A nanobody against a bacterial ribosomal protein acetyltransferase

The starting design is a 122-residue nanobody with no reliably predicted way of sitting on its target, the bacterial [ribosomal protein bS18]-alanine N-acetyltransferase. All structures and binding changes here come from computation, and none has been observed experimentally.

Target: MSLEESLLFREATVADLKSIMNVENAAFTVPWTEAAFRNEFIINQYAYYLLAVHEEQVVGYAGVWLVLDEGHITNIAIHPDYQGNHYGEALLREMIRVAKERGIVRMTLEVRVSNDVAQGLYKKLGFQDGAIRKNYYPDTKEDALVMWVDL

Starting nanobody: QVQLQESGGGLVQAGGSLRLSCAASGNISDIYSMGWYRQAPGKEREFVASIIGGRATLYADSVKGRFTISRDNAKNTVYLQMNSLKPEDTAVYYCAVIKMGSGPGGTPYVYWGQGTQVTVSS

Predicted starting complex, target first:
């Protein structure tokens, strides 16, 4: 069975928390906590999360806060076993499509100034460099580059 | 919490200019976006302009080239310079501030000013 078959997308709910944590713990050395994600699903009325699903397996997720006419991407992750298949790009394109359907006119994100790969992907999708947020990441105190795109 | 104080509205003839100000005070350390919305009588509130990080600006098409948004980070104050005003710019103008929560899983929150009336006579 080829991995090229289908990648499906669906909205996440709190019922997907275990699957999201599986991706998160595998993808990051300093993952968000389960409590932080539970807060997104239970408390944060602005949060929207999208799952990437391959052969009934959750292989990735993306999160966004939809606030007024603006979307702020909180995170995007692909399980390491599925990286290199353009799934991150596909997931981000779907998130942008959903945001447009919801009337969003601009999206933003923060990314480590050292993360050239992620920045390259965002530029491919039309994001432009914006402001620098100093000492943004608590683990390294690395600066964040704010990137934005008009939709 | 964040308190917003708007000023600068008023009555002006078509072609004139006004400068709106919105000063943010209180718990302001993580303000992400500052901007302006407006609402004319009988119409829905509509986006006018916003600024992220003091540089990334966005304008509604109807005001592009006539309005300029800017931010003084030291004062946590956003300004809207409105030039070449038209009667259709008549509305209550609301300052909007998006504050992001700290750390992973923070919850955004939107704060609104009380509004300031802008009236453009023909």

Residues are numbered sequentially along each chain, without an antibody numbering scheme. Every edit is to the binder, and each variant is made from and compared with the current lead, initially the starting design.

1. Do I51→N/Y109→P tend to improve or spoil binding? They are predicted to spoil it. Neither the starting design nor this variant, altered in CDR2 and CDR3, settles into a dependable position, so contacts cannot explain the decline.

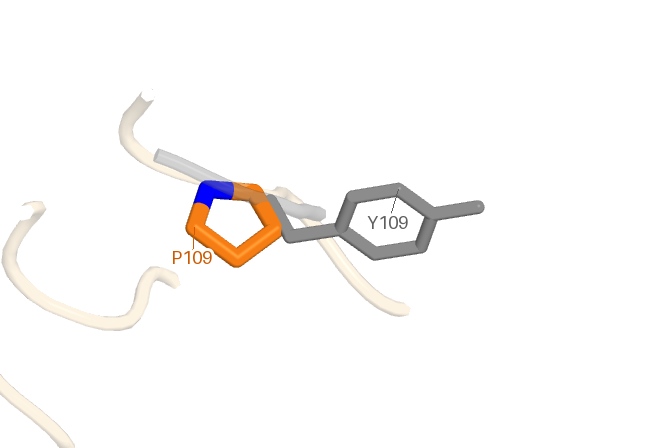
Y109→P, with the old binder laid onto the new pose, shows the old side chain in gray and the new in orange, with no target residue (blue in other close-ups) near enough to draw. The close-ups each come from a single predicted structure, whose polar contacts are dashed; the text goes by what most predictions agree on, which may be fewer bonds.

2. Does Y32→F/R55→V make the binder stickier? Yes, stickier in the model, and this becomes the current lead. A defined pose emerges, with F32 in CDR1 resting against the target's strand residues H72, T108 and V146. V55 in CDR2 finds no consistent partner. Shedding a hydroxyl may suit that patch, but removing arginine's charge could matter too.

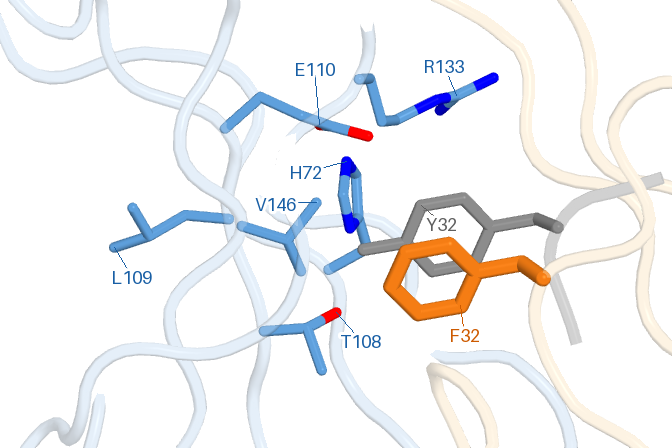
Y32→F is shown with target residues including H72, T108 and V146.

3. How is binding affected by M100→P/G101→A/P104→F? Very negatively, the prediction says. In the current lead's CDR3, M100 lies against the target's V67 and H72, G101 grazes W65, and P104 meets W32. The variant has no dependable pose. Moving a proline and replacing a glycine could reshape the loop, though no one edit can be blamed.

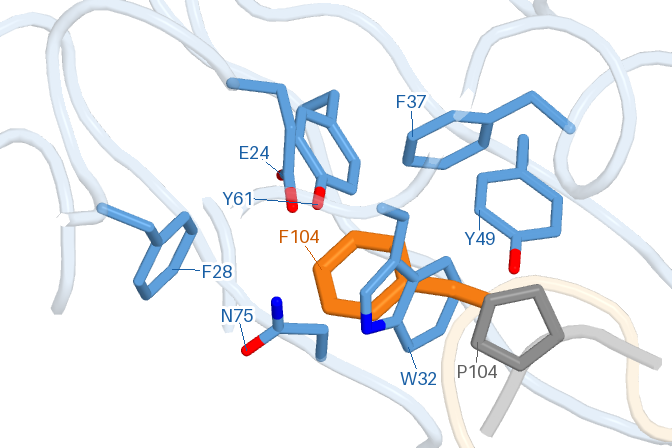
P104→F, laid onto the earlier pose, is shown with target residues including F28, W32 and F37.

4. What happens if we go with D30→N/L58→N/S102→A? Predicted binding gets much weaker. Binder D30 in CDR1 forms a salt bridge with target R133, L58 in CDR2 leans on V105 and R106, and S102 in CDR3 on Y136. The variant gives up a charge, a hydrophobic side chain and a hydroxyl together, and its placement becomes uncertain.

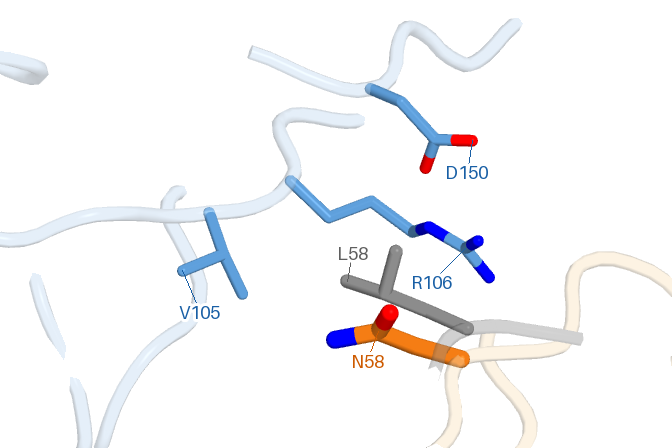
L58→N is shown with target V105, R106 and D150.

5. Is the interaction likely to be reinforced by S50→D/G101→E? No, it is likely undermined, according to the model. Binder S50 in CDR2 hydrogen-bonds to target E70, while G101 skims W65. The variant lacks a clear pose. Aspartate beside E70 would put like charges together, a plausible cause, although the new glutamate may contribute.

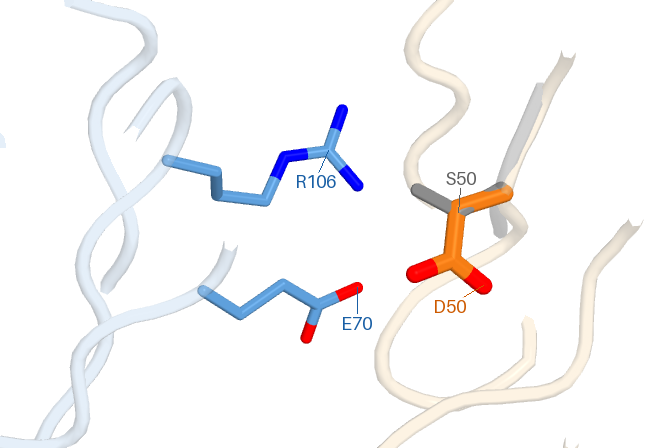
S50→D, laid onto the earlier pose, is shown with target E70 and R106.

6. Would S33→M/P108→E improve or spoil binding? They are expected to spoil it badly. Binder S33 in CDR1 hydrogen-bonds to target E70, and P108 in CDR3 nestles against Y46, W65 and V67. Methionine cannot replace the hydroxyl, and glutamate brings charge to a hydrophobic patch. Either could explain why the pose is lost.

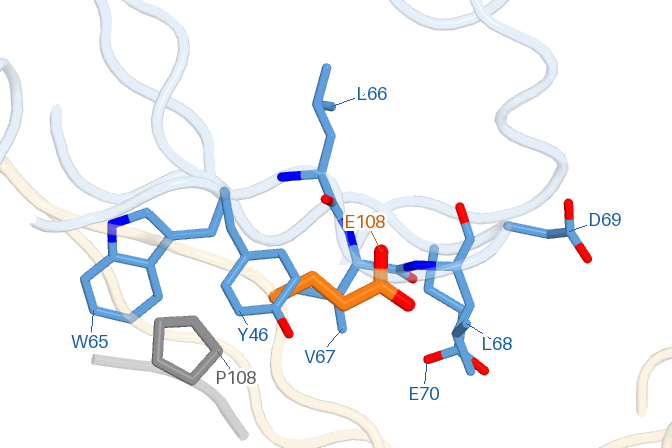
P108→E, laid onto the earlier pose, is shown with target residues including Y46, W65 and V67.

7. Does L58→N/I98→R make the binder stickier? No, it is computed to be less sticky. L58 lies along target V105 and R106, and I98 in CDR3 covers V67 and L68. Both hydrophobic side chains become polar, which probably suits these contacts poorly, and no reliable pose remains.

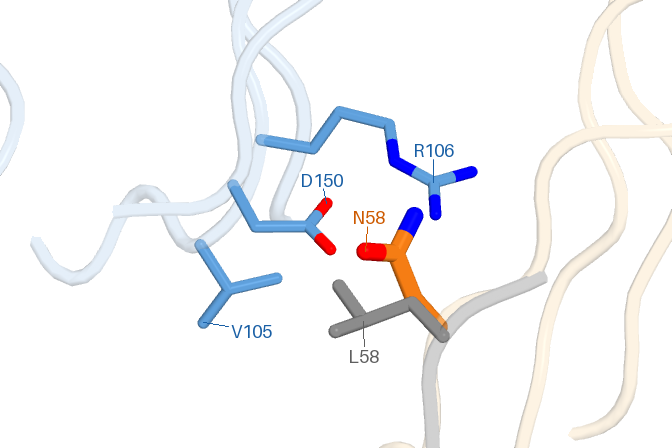
L58→N, laid onto the earlier pose, is shown with target V105, R106 and D150.

8. How is binding affected by T107→Q? Positively, in the prediction, and the edit is carried forward. Threonine at this CDR3 position brushes the target's N39 and N44, whereas glutamine brushes I43, N44 and W65. Its longer reach may help, but such light contacts do not really explain the gain.

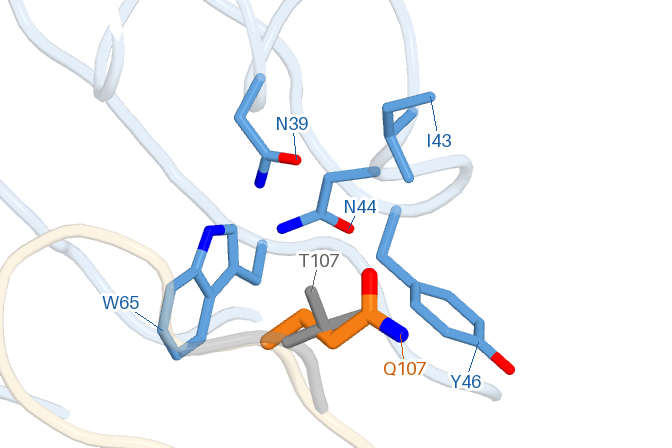
T107→Q is shown with target N39, I43, N44, Y46 and W65.

9. What happens with L58→N/G101→K/P108→E? Modelled binding gets far weaker. The variant no longer docks convincingly, having replaced the residues that meet target V105 and R106 (L58), W65 (G101), and the Y46, W65 and V67 patch (P108). L58→N and P108→E have appeared in losing variants before, but never alone, so their shares are unknown.

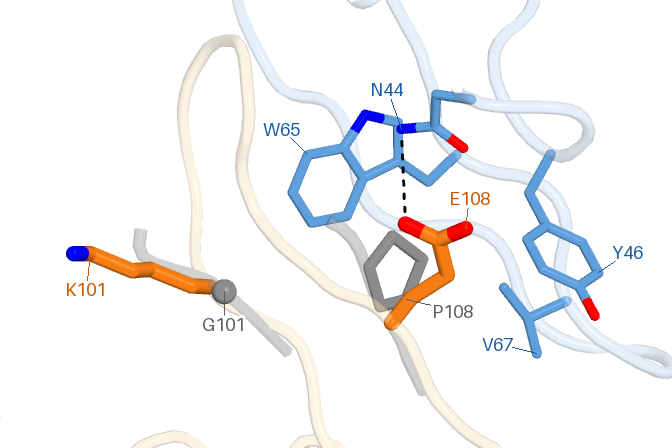
P108→E and G101→K are shown with target N44, Y46, W65 and V67.

10. Is the interaction likely to be reinforced by A56→G? Yes, the model expects so, and this becomes the current lead. The CDR2 residue keeps its backbone hydrogen bond to target R106 but gives up contact with W148. Binder V55 now rests on both, and G54 gains a backbone-to-backbone hydrogen bond with target A131. Glycine's flexibility probably lets the loop settle against these strands.

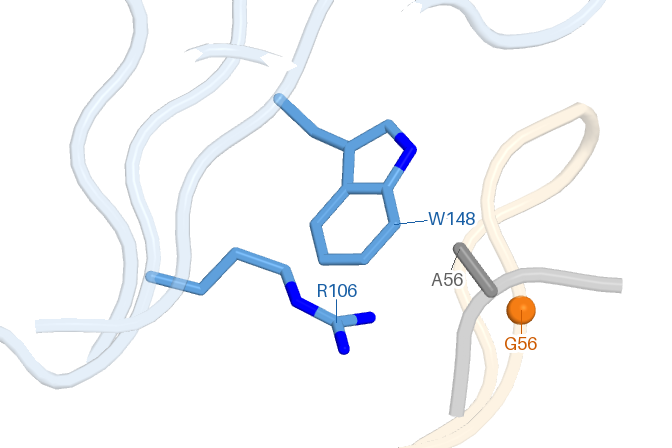
A56→G is shown with target R106 and W148.

11. Do S50→Y/G54→T/G106→Y tend to improve or spoil binding? They spoil it severely in the prediction. S50 now sits lightly against target E70, G54 bonds to A131, and G106 in CDR3 skims E40, N44 and W65. With all three enlarged, the pose becomes unreliable, perhaps through crowding or the loss of backbone shapes that glycine allows.

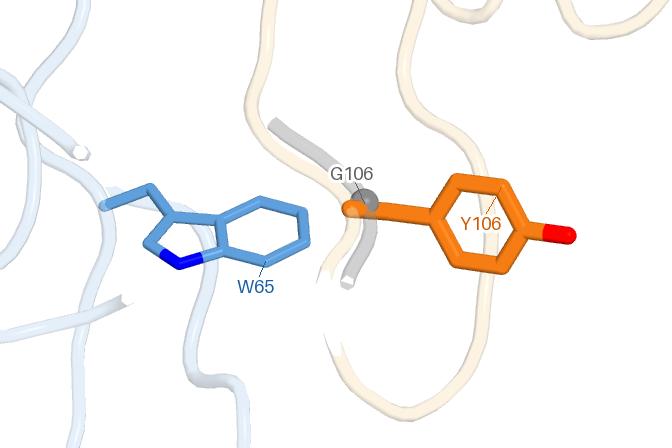
G106→Y is shown with target W65.

12. Does F32→H/G53→L make the binder stickier? Yes, it is predicted to be stickier, and both edits are kept. Histidine rests on target T108 as phenylalanine does, and leucine in CDR2 only grazes R133, like the glycine before it. Binder I98 gains contact with E70, hinting at a subtle repositioning, but the contacts single out neither edit.

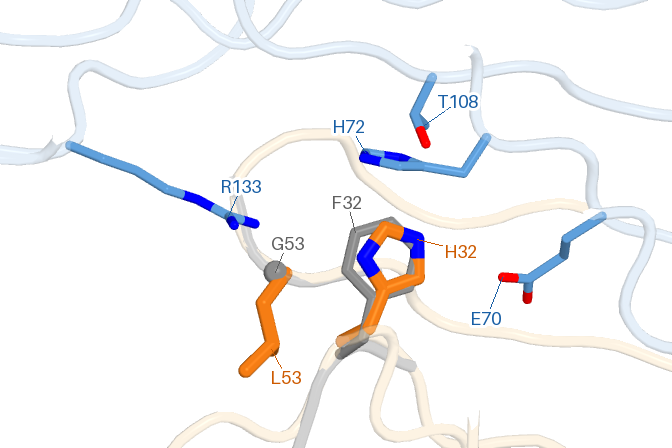
F32→H and G53→L are shown with target E70, H72, T108 and R133.

13. How is binding affected by L58→I? It isn't, really, in the model, so the current lead stands. Both isomers lie against target V105 and R106, suggesting that this site tolerates different branching in a hydrophobic side chain.

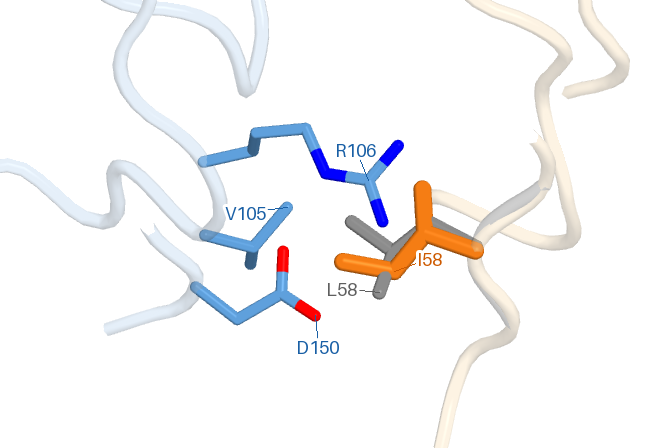
L58→I is shown with target V105, R106 and D150.

14. What happens if we go with M100→P alone? Computed binding gets much weaker. Methionine spans the target's W65, V67 and H72, while proline holds no lasting contact. Its short ring probably cannot reach this surface and may distort CDR3. This edit could by itself account for the drop in variant 3.

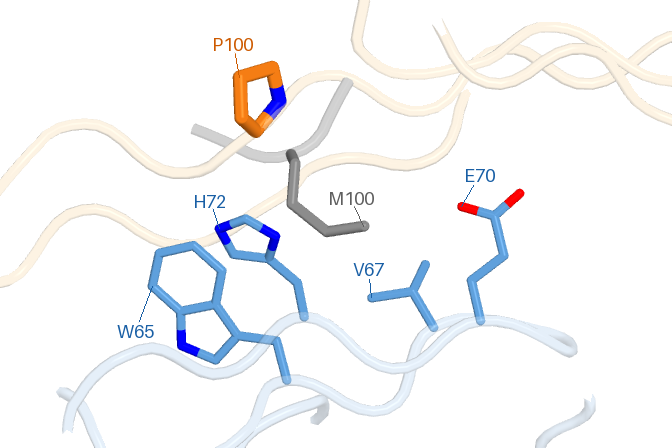
M100→P is shown with target W65, V67, E70 and H72.

15. Is the interaction likely to be reinforced by I52→F/G103→N/P108→L? No, it is predicted to be greatly undermined. F52 in CDR2 keeps contact with target E70, R106 and T108, and L108 with Y46, W65 and V67. Position 103 in CDR3 shifts from grazing W32 to grazing W65, Y136 and P138. Binder H32 gains a hydrogen bond to T108 and S102 meets Y136, but V55 loses R106 and M100 loses V67. These mixed changes do not explain so large a fall.

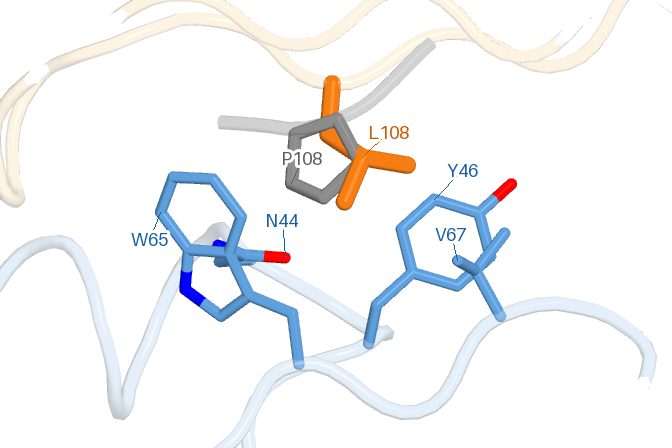
P108→L is shown with target N44, Y46, W65 and V67.

16. Would L58→V/A96→F/M100→H improve or spoil binding? They are predicted to improve it, and the variant becomes the current lead. At the base of CDR3, F96 lies firmly on target L68, which alanine hardly reaches. H100 retains W65 and H72 but drops V67, and V58 retains R106 but drops V105. Elsewhere, binder S102 meets Y136, P104 meets A36 and Q107 hydrogen-bonds to N39, while F47 loses D69 and G56 its bond to R106. Better coverage of L68 is a plausible contributor, though untested alone.

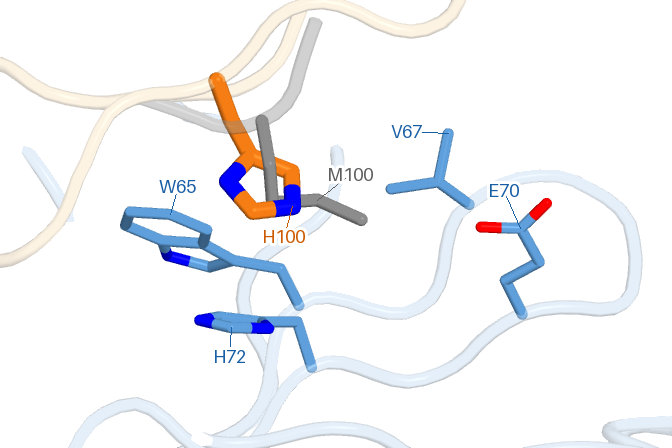
M100→H is shown with target W65, V67, E70 and H72.

17. Does V58→L make the binder stickier? No, about equally sticky in the model, and valine stays. Either side chain rests on target R106. This suggests that the previous gain comes from the edits at 96 or 100, or both.

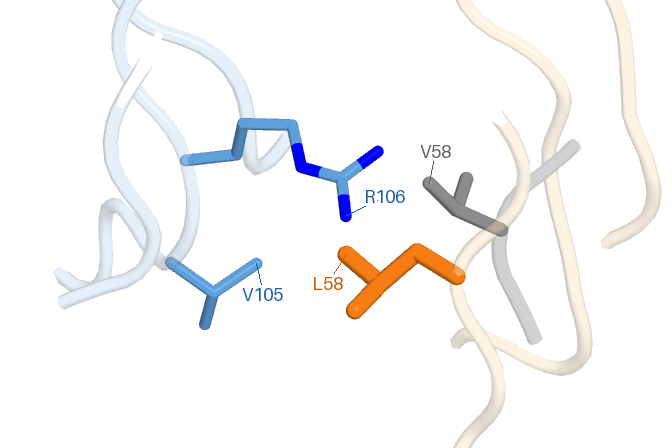
V58→L is shown with target V105 and R106.

18. How is binding affected by S50→V? Very negatively, by prediction, so serine stays. It touches target E70 only lightly, yet with valine the pose is no longer dependable. A small polar residue probably suits the space beside this carboxylate, which also fits the losing variants carrying aspartate or tyrosine here.

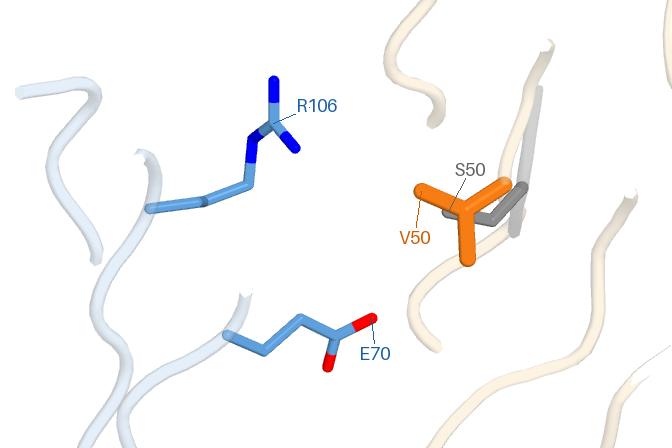
S50→V, laid onto the earlier pose, is shown with target E70 and R106.

The best design overall is variant 16, which has a confidently modelled interface and far better predicted binding than the start. It carries Y32→H/G53→L/R55→V/A56→G/L58→V/A96→F/M100→H/T107→Q.

Final nanobody: QVQLQESGGGLVQAGGSLRLSCAASGNISDIHSMGWYRQAPGKEREFVASIILGVGTVYADSVKGRFTISRDNAKNTVYLQMNSLKPEDTAVYYCFVIKHGSGPGGQPYVYWGQGTQVTVSS

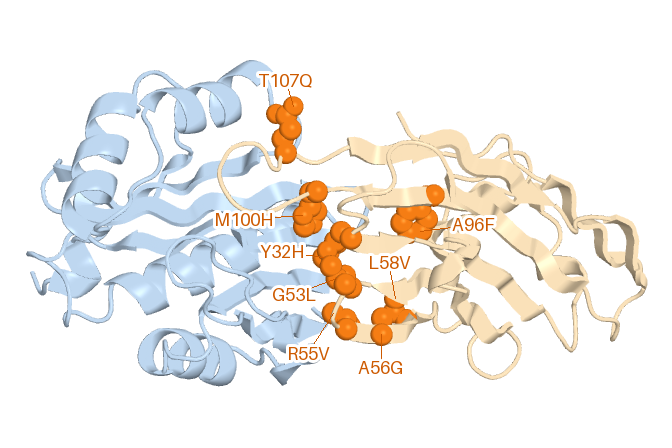
The final complex shows the target in pale blue, the binder in pale orange and side chains that differ from the start as orange spheres.

The predictions favor hydrophobic cover for the target's Y46, W65, V67 and L68, supplied by binder F96, I98, P108 and V110, with framework Y37 and W112 also on L68. Position 100 appears to need a side chain that reaches W65 and H72, as histidine and methionine do. Around this core, binder P104 rests on W32 and A36, and H32 on T108, while hydrogen bonds join binder S33 to E70, Y37 to D69, S102 to Y136 and Q107 to N39.

In CDR2, they favor serine at 50, with I52 against target E70, and glycine at 56, which seems to help G54 bond to A131 and V55 meet W148. Valine, leucine and isoleucine all appear acceptable at 58, against target R106.

The clearest edits to avoid are proline at 100 and valine at 50. On weaker evidence from combined edits, the predictions also disfavor acid or bulk at 50, charge at 98 or 108, asparagine at 58, and larger residues in place of the glycines at 54, 101, 103 and 106.